# Mutating a nanobody against an archaeal S-adenosylmethionine decarboxylase

The target, S-adenosylmethionine decarboxylase from Archaea: MYFQTVILYCQVNEIPTPQEAESLLLQISERLSLIAIAPPEVFIYPHPERAYLIILPIGQSHLSFETWPETRTIRILIDSCKEIDVSILKEEIVKYFSTQTLKIEEMVTRWP

The starting nanobody: QVQLVESGGGLAKPGGSLRLSCVATGTGSLISSAGWYRQAPGKDRELVAEIIRGGRTKYADSVKGRFTISRDDAKNAVYLQMSDLKSEDTAVYYCNIKGLEDEEYEVIATSYWGQGTRVTVSS

Folding the sequences together gives this model.
């Protein structure tokens, strides 16, 4: 069985609103051919101001979008049993944000 | 080497219009975002408008509804259409372009700045 985890960190000029991030996350899932099975859910962290987490359940896994306003950082995590085209994810972020720096970490496992 | 050629500045009357242009040459890098900043005498440089690769825009509150930013990626150009000009718009306007150094698992932006073009709005 194929498992892939992709984590993208991006420093941006302006943290999106939760509504903007929901729309972006849905657009990313569509471009990656990942089927959403429920609406995204937004959770506001108690600290710091306006930090949030969005979770989007997909087929056999999920996507998340997290923010750190204090460093103007967004973090996207994708768990998938399908191959993720990292170049598409990267392009969607670069299209949406005025990006300062971006890094991707990836883990691929075949099980058993 | 990257060069930014700015044009379109000059003298305008209140209520008038100007169109600023900025053309980037010598870049092989993907242009992530481009924008216009301005600096009036005695003030800090401020963002006027920014346009991102996907077409999203951002404007300073003071220019919303009067200025429009656009880009032409085939020409590596960015434009600022300035309408309903006010004396408060008098400043030196600077083009800023962010070029991306794009690796498989990393992107780093480099900012390039124009030399500035003067806009003067007076009766």
């Amino acid at each position: 069985m194929y498992f892939q985890t992709v984590i993208l960190y991006c420093q941006v000029n302006e943290i999106p609103t939760p509504q903007e991030a929901e729309s972006l996350l849905l657009q990313i899932s569509e471009r990656l051919s990942l089927i959403a099975i429920a609406p995204p859910e937004v959770f506001i962290y108690p600290h710091p101001e306006r930090a949030y987490l969005i979770i989007l359940p997909i087929g056999q896994s999920h996507l998340s979008f997290e923010t750190w306003p204090e460093t103007r950082t967004i973090r996207i995590l994708i768990d998938s049993c399908k191959e993720i085209d990292v170049s598409i994810l990267k392009e969607e972020i670069v299209k949406y944000f005025s990006t300062q720096t971006l890094k991707i970490e990836e883990m691929v496992t075949r099980w058993p | 080497q990257v060069q930014l050629v700015e044009s379109g500045g000059g003298l305008a009357k209140p209520g008038g219009s100007l169109r600023l242009s900025c053309v980037a040459t010598g870049t092989g890098s993907l242009i992530s975002s481009a924008g216009w900043y301005r600096q009036a005498p005695g003030k800090d440089r401020e963002l006027v408008a920014e346009i991102i690769r996907g077409g999203r825009t951002k404007y300073a509150d003071s220019v919303k509804g009067r200025f429009t930013i656009s880009r032409d990626d085939a020409k590596n150009a960015v434009y600022l259409q300035m309408s309903d000009l006010k004396s408060e718009d008098t400043a030196v306007y600077y083009c800023n372009i962010k070029g991306l150094e794009d690796e498989e698992y990393e992107v780093i932006a480099t900012s390039y700045w124009g030399q500035g073009t003067r806009v003067t709005v007076s009766s």

The site centres on a target helix carrying Lys90, Val94, Lys95 and Tyr96, the following loop from Phe97 to Thr99, and a strand from Gln100 to Glu106. The binder's CDR3 pairs with that strand and contacts Lys90, CDR2 meets the end of the helix and reaches Glu14 in another loop, and CDR1 touches Ser98. Numbering is sequential along each chain rather than following an antibody scheme.

All structures and outcomes here are computed, with a prediction rather than an assay deciding each comparison. Every round mutates the parent sequence, meaning the best design so far, and is judged against it.

1. Glycine 54 to tyrosine and lysine 98 to arginine on the binder: predicted binding is sharply down. In the parent, Gly54 makes a backbone hydrogen bond with target Lys95, and Lys98 hydrogen-bonds to target Ser98. The variant has no reliable placement on the target. Tyrosine may not suit a backbone shape that glycine allows, or arginine may crowd the loop, but the two cannot be separated.

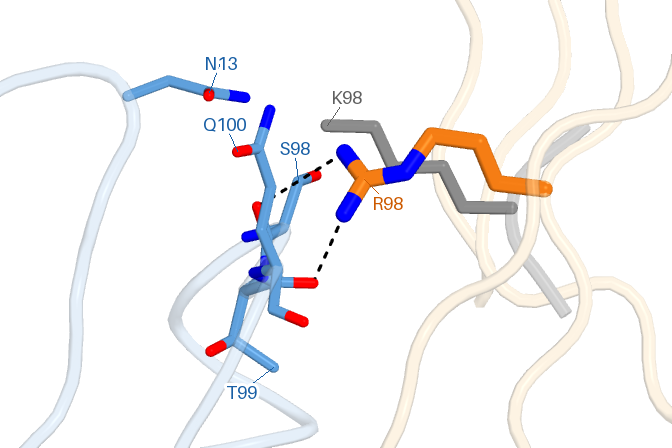
Lysine 98 to arginine near target Asn13, Ser98, Thr99 and Gln100, with the old side chain gray, the new one orange and target residues blue. Only one of the repeated predictions is pictured each time, with dashes for its possible hydrogen bonds; the text follows the consensus of the predictions, so the two can differ.

2. Carrying serine 33 to glycine, the binder is expected to attach less firmly. Ser33 hydrogen-bonds to target Ser98, and without its side chain the docking becomes uncertain. A small hydroxyl probably helps locate CDR1 against this polar spot.

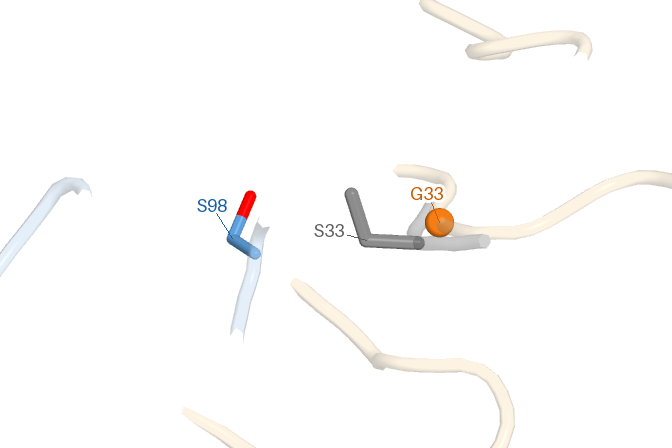
Serine 33 to glycine beside target Ser98.

3. Glutamate 50 to threonine with tyrosine 105 to proline appears highly detrimental to modelled binding. Glu50 is another hydrogen-bond partner of target Ser98. Tyr105 pairs its backbone with target Ile104, packs against Ile104 and Glu106, and hydrogen-bonds to the latter. No dependable complex emerges. Proline lacks both the aromatic ring and a backbone NH, making it a natural suspect, though the shorter threonine may contribute.

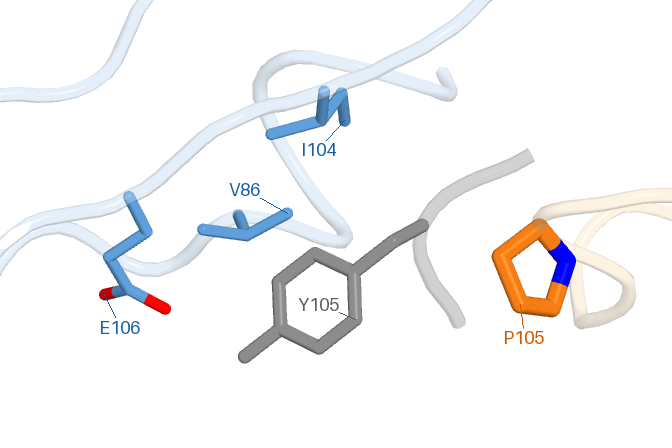
Tyrosine 105 to proline, overlaid on the parent's pose, with target Val86, Ile104 and Glu106.

4. Valine 107 to histidine: computed binding falls steeply. Val107 rests against target Lys90 and Leu102 and shares a backbone hydrogen bond with Leu102, whereas the variant cannot be placed with confidence. Valine favors strands and suits the greasy surface of a leucine and a lysine stalk, so a larger, polar ring is presumably a poor fit.

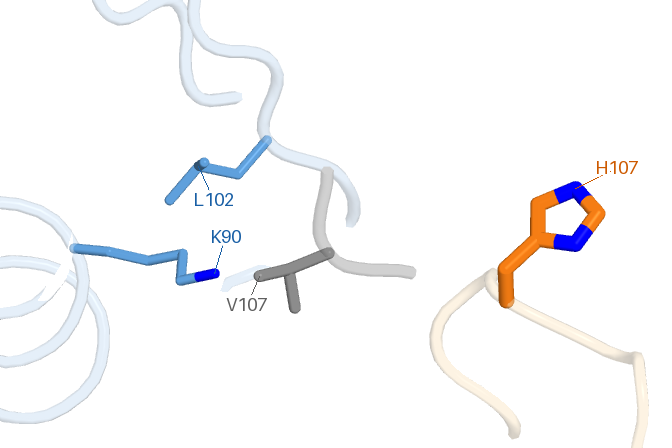
Valine 107 to histidine, overlaid on the parent's pose, with target Lys90 and Leu102.

5. With aspartate 102 to methionine, the binder is predicted to hold much less firmly. Asp102 forms a salt bridge with target Lys90, which neutral methionine cannot do. The binding mode becomes unclear, suggesting that this charge pair helps anchor CDR3.

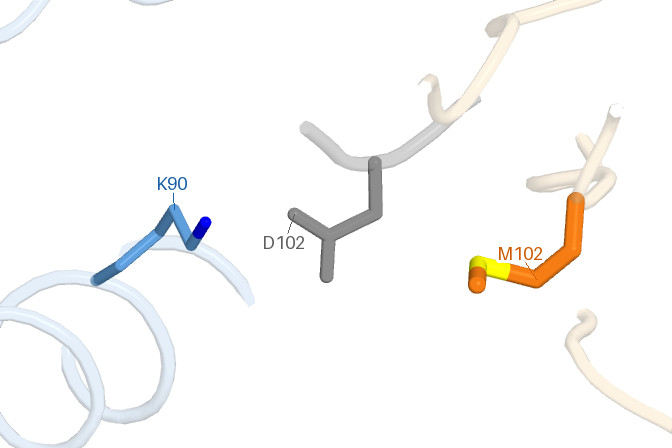
Aspartate 102 to methionine, overlaid on the parent's pose, with target Lys90.

6. Isoleucine 52 to leucine plus alanine 109 to glycine looks very damaging to predicted binding. Ile52 packs against target Tyr96, Phe97 and Ser98, while Ala109 both packs against target Gln100 and pairs with its backbone. The variant finds no convincing position. Glycine removes a methyl group and could loosen the strand pairing, but this round alone cannot assign blame.

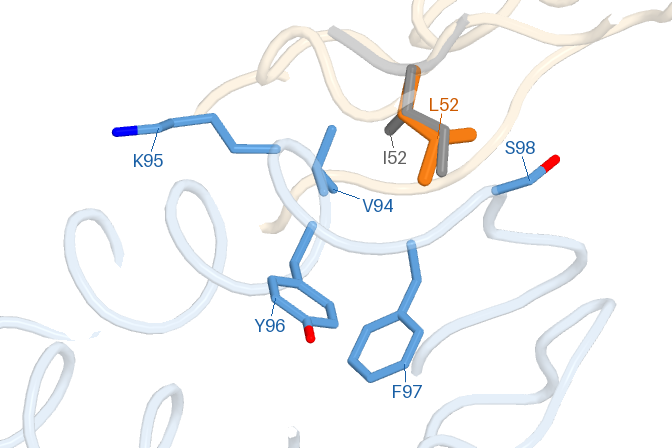
Isoleucine 52 to leucine, overlaid on the parent's pose, with target Val94 through Ser98.

7. Isoleucine 52 to glutamine and arginine 56 to tyrosine: modelled binding is far lower. Both original residues lean on target Tyr96, and Arg56 also hydrogen-bonds to its backbone. The new arrangement is unresolved. Glutamine brings polarity to a largely nonpolar contact and tyrosine gives up arginine's flexible hydrogen-bond donor, so either could be costly.

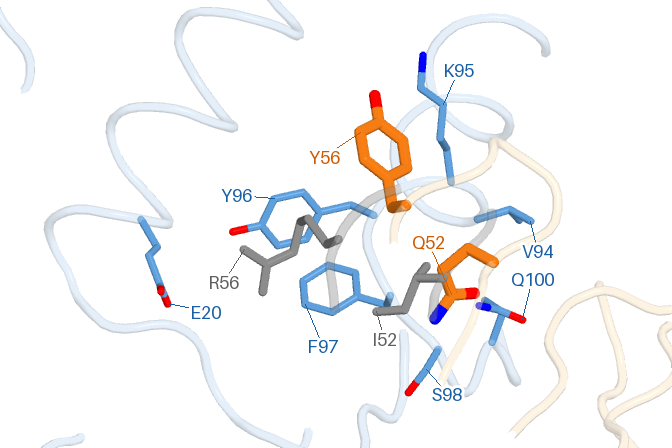
Isoleucine 52 to glutamine and arginine 56 to tyrosine, with target Glu20, Val94 through Ser98, and Gln100.

8. Given aspartate 102 to tyrosine, the binder should attach far more weakly, according to the prediction. Again the charged partner of target Lys90 is gone and no trustworthy complex forms. Aromatic rings can interact with lysine, but here that seems no substitute for a carboxylate.

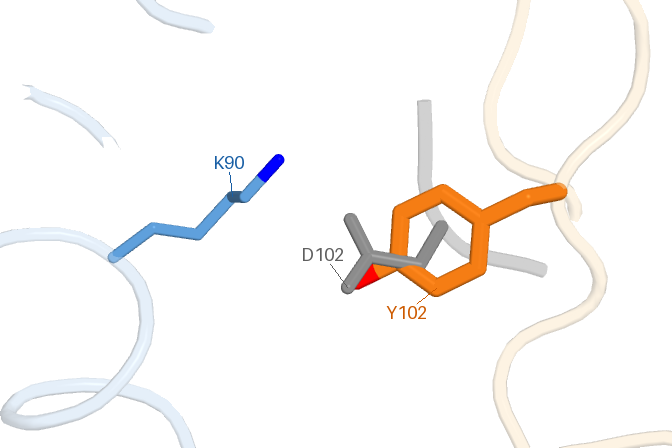
Aspartate 102 to tyrosine, overlaid on the parent's pose, with target Lys90.

9. Aspartate 102 to serine with glutamate 103 to glycine appears strongly unfavorable for computed binding. The parent holds target Lys90 through the Asp102 salt bridge and the Glu103 backbone, and the variant has no settled orientation. Glycine may loosen the loop, but all three replacements of Asp102 remove its charge, which is the simplest shared explanation.

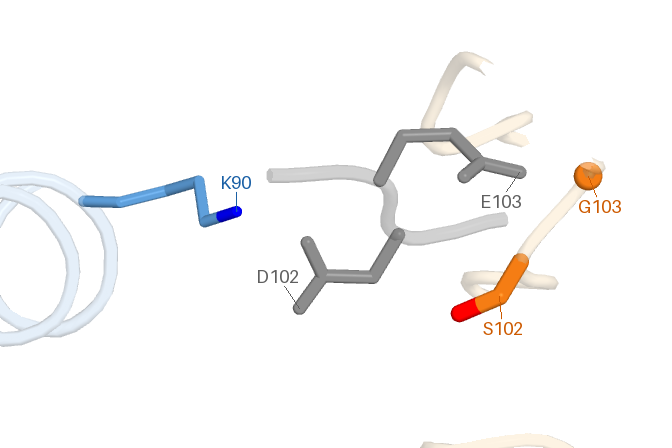
Aspartate 102 to serine and glutamate 103 to glycine, overlaid on the parent's pose, with target Lys90.

10. Isoleucine 52 to leucine and serine 111 to aspartate: predicted binding is up. Leu52 keeps the packing against target Phe97 and Ser98 but lets go of Tyr96. Asp111 grazes target Gln100, where serine had no consistent contact, and binder Lys98 loses its hydrogen bond to target Ser98. These contacts do not explain the gain, and neither mutation can take sole credit. Leucine is tolerated here, however, which points suspicion in round 6 toward Gly109. Both mutations enter the parent sequence.

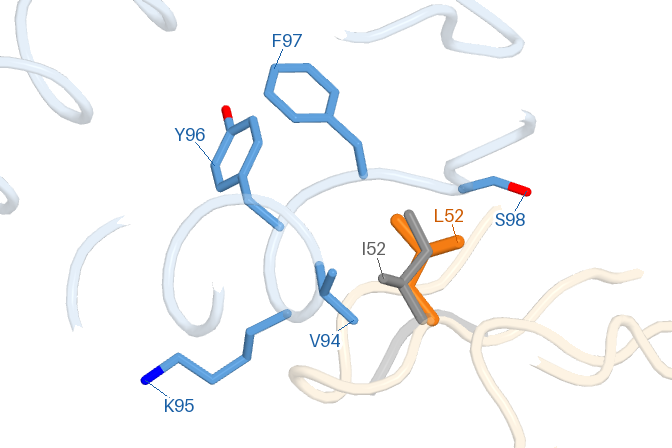
Isoleucine 52 to leucine against target Val94 through Ser98.

11. Bearing lysine 58 to alanine and glutamate 104 to serine, the binder is expected to grip much more loosely. Lys58 forms a salt bridge with target Glu14, and the Glu104 backbone hydrogen-bonds to target Lys90. The variant's placement is uncertain. Alanine cannot form the bridge, while serine could keep the backbone bond but removes negative charge near the lysine; either loss may matter.

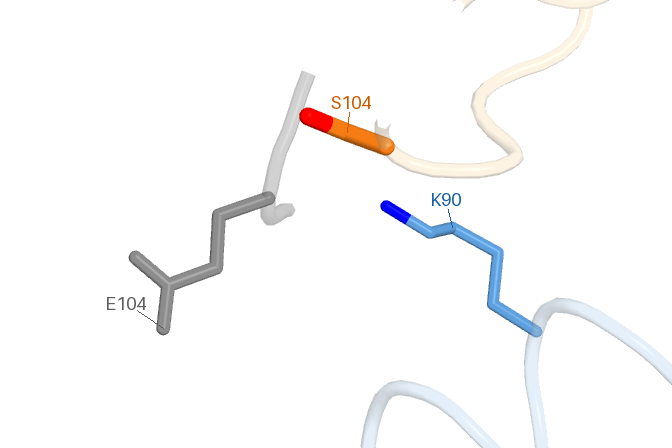
Glutamate 104 to serine, overlaid on the parent's pose, with target Lys90.

12. Arginine 53 to lysine with aspartate 111 to asparagine seems very harmful to modelled binding. In this parent, Arg53 packs against target Val94 and Lys95, and Asp111 only brushes target Gln100. Although both mutations are conservative, no reliable docking survives. The guanidinium group or the acidic charge may matter more than these contacts suggest.

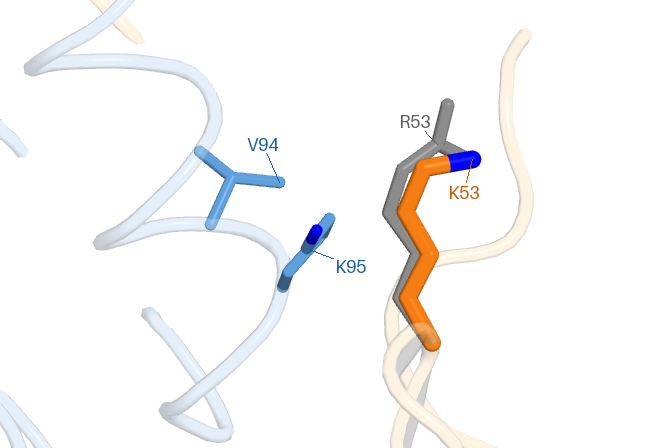
Arginine 53 to lysine beside target Val94 and Lys95.

13. Glutamate 50 to tyrosine and valine 107 to phenylalanine: computed binding drops heavily. Glu50 now makes only glancing contact with target Asn13 and Ser98, while Val107 still sits against target Lys90 and Leu102. The variant has no well-defined complex. Together with the histidine result, this suggests little room for a ring at 107, though Tyr50 could also interfere.

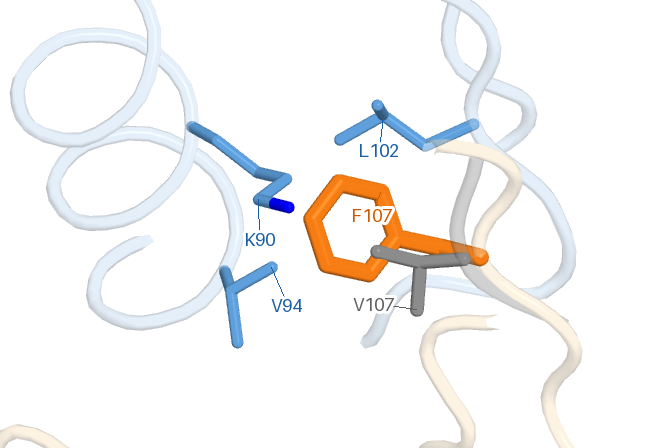
Valine 107 to phenylalanine, overlaid on the parent's pose, with target Lys90, Val94 and Leu102.

14. Carrying serine 32 to arginine and glutamate 104 to glycine, the binder is predicted to attach much less firmly. Ser32 lies lightly against target Val94, Phe97, Ser98 and Thr99, and Glu104 offers its backbone to target Lys90. No convincing placement results. Arginine may be too large for that space, and glycine may relax the loop around the lysine.

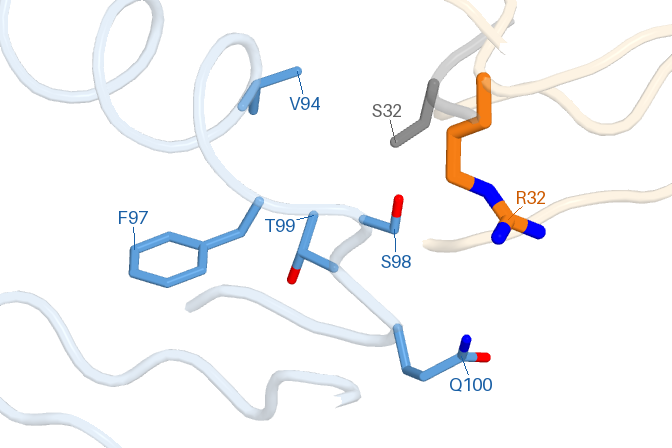
Serine 32 to arginine near target Val94 and Phe97 through Gln100.

15. Serine 32 to glycine appears highly beneficial to predicted binding. Serine's faint contacts with target Val94 and Phe97 through Thr99 disappear, glycine makes no lasting ones, and binder Arg53 stops packing against target Val94. New contacts therefore cannot account for the gain. Removing the side chain may relieve crowding or let CDR1 adopt a more comfortable backbone, consistent with the poor showing of the arginine variant. Gly32 joins the parent sequence.

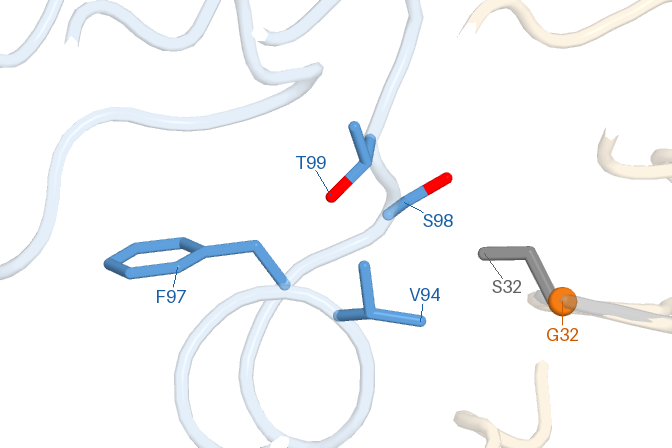
Serine 32 to glycine near target Val94, Phe97, Ser98 and Thr99.

16. Isoleucine 108 to histidine and alanine 109 to glutamine: modelled binding is well down, by a large margin. His108 skims target Gln100 and Thr101 just as isoleucine does. Gln109 keeps the backbone bond and packing with target Gln100 and adds packing against Thr99. Elsewhere, binder Arg53 and Leu100 gain contact with target Val94, but binder Lys58 loses its salt bridge to Glu14 and binder Glu106 leaves target Lys103. The larger side chains may shift the binder, trading useful contacts for lesser ones.

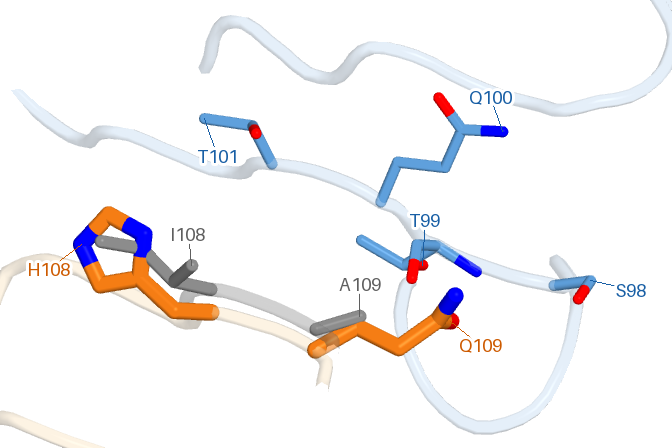
Isoleucine 108 to histidine and alanine 109 to glutamine, with target Ser98 through Thr101.

17. With arginine 53 to isoleucine and lysine 98 to glutamine, the binder is expected to hold less firmly. Ile53 packs against target Val94 as well as Lys95, the residue arginine rests on. Gln98 hydrogen-bonds to the backbone of target Thr99, where lysine only grazes the loop, and binder Arg56 gains a salt bridge with target Glu20. The added contacts leave the decline unexplained.

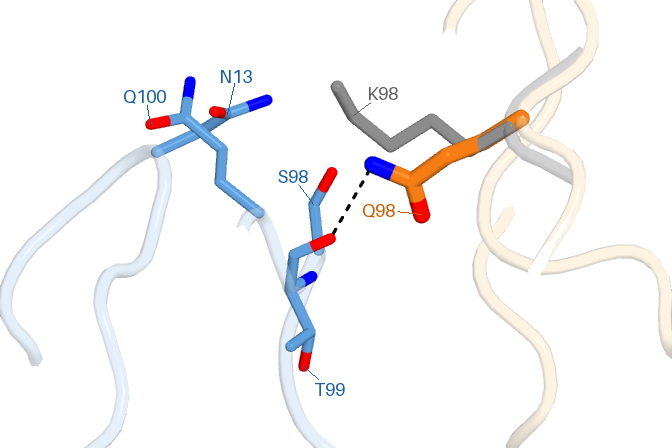
Lysine 98 to glutamine near target Asn13, Ser98, Thr99 and Gln100.

18. Arginine 53 to isoleucine alone appears detrimental to computed binding. Isoleucine again extends the packing from target Lys95 to Val94, without benefit, so this mutation could account for the previous round's decline. Since the lysine variant also fares poorly, albeit with a second mutation, arginine's particular shape or hydrogen bonding may count for more than charge alone.

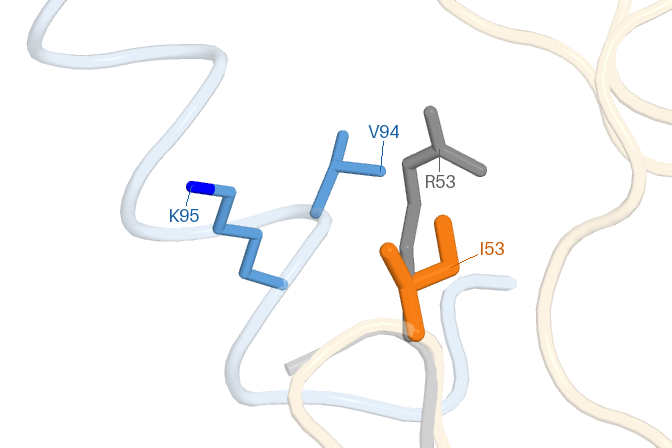
Arginine 53 to isoleucine beside target Val94 and Lys95.

The best design is that of round 15, carrying serine 32 to glycine, isoleucine 52 to leucine and serine 111 to aspartate. It is predicted to bind far better than the starting nanobody, with moderate confidence in the modelled interface.

Its sequence: QVQLVESGGGLAKPGGSLRLSCVATGTGSLIGSAGWYRQAPGKDRELVAEILRGGRTKYADSVKGRFTISRDDAKNAVYLQMSDLKSEDTAVYYCNIKGLEDEEYEVIATDYWGQGTRVTVSS

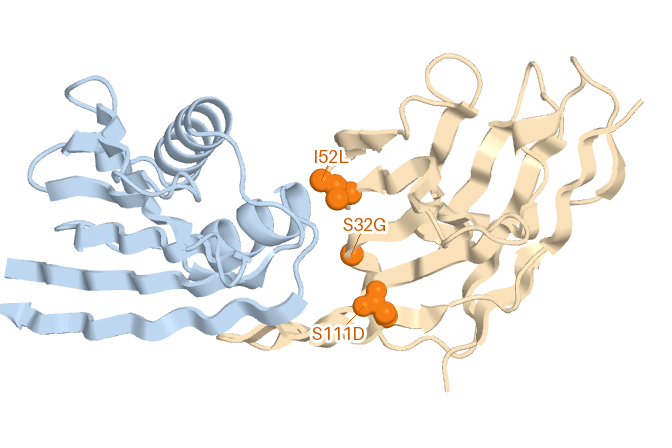
The whole final complex, with the target pale blue, the binder pale orange and side chains that differ from the start as orange spheres.

For this target, the predictions favor a CDR3 that pairs with the exposed strand through binder Tyr105, Val107 and Ala109, meeting target Ile104, Leu102 and Gln100 respectively. Position 107 prefers a compact hydrophobic side chain, and position 102 an acid for target Lys90, supported by the backbones of binder Glu103 and Glu104. In CDR1, the preference is for no side chain at 32 and a small hydroxyl at 33 to engage target Ser98.

In CDR2, the favored design has an aliphatic residue at 52, arginine at 53 and glycine at 54 against the helix end, Arg56 on target Tyr96, and Lys58 paired with target Glu14. Apart from Arg53, those choices rest on combined mutations and are less certain, as is Asp111. The predictions argue against neutralizing position 102, putting rings at 107 and stripping Ser33, and more tentatively against proline in the paired strand or bulk at 32 and 109. Extra contacts alone are a poor guide here, since the largest predicted gain comes from removing a side chain.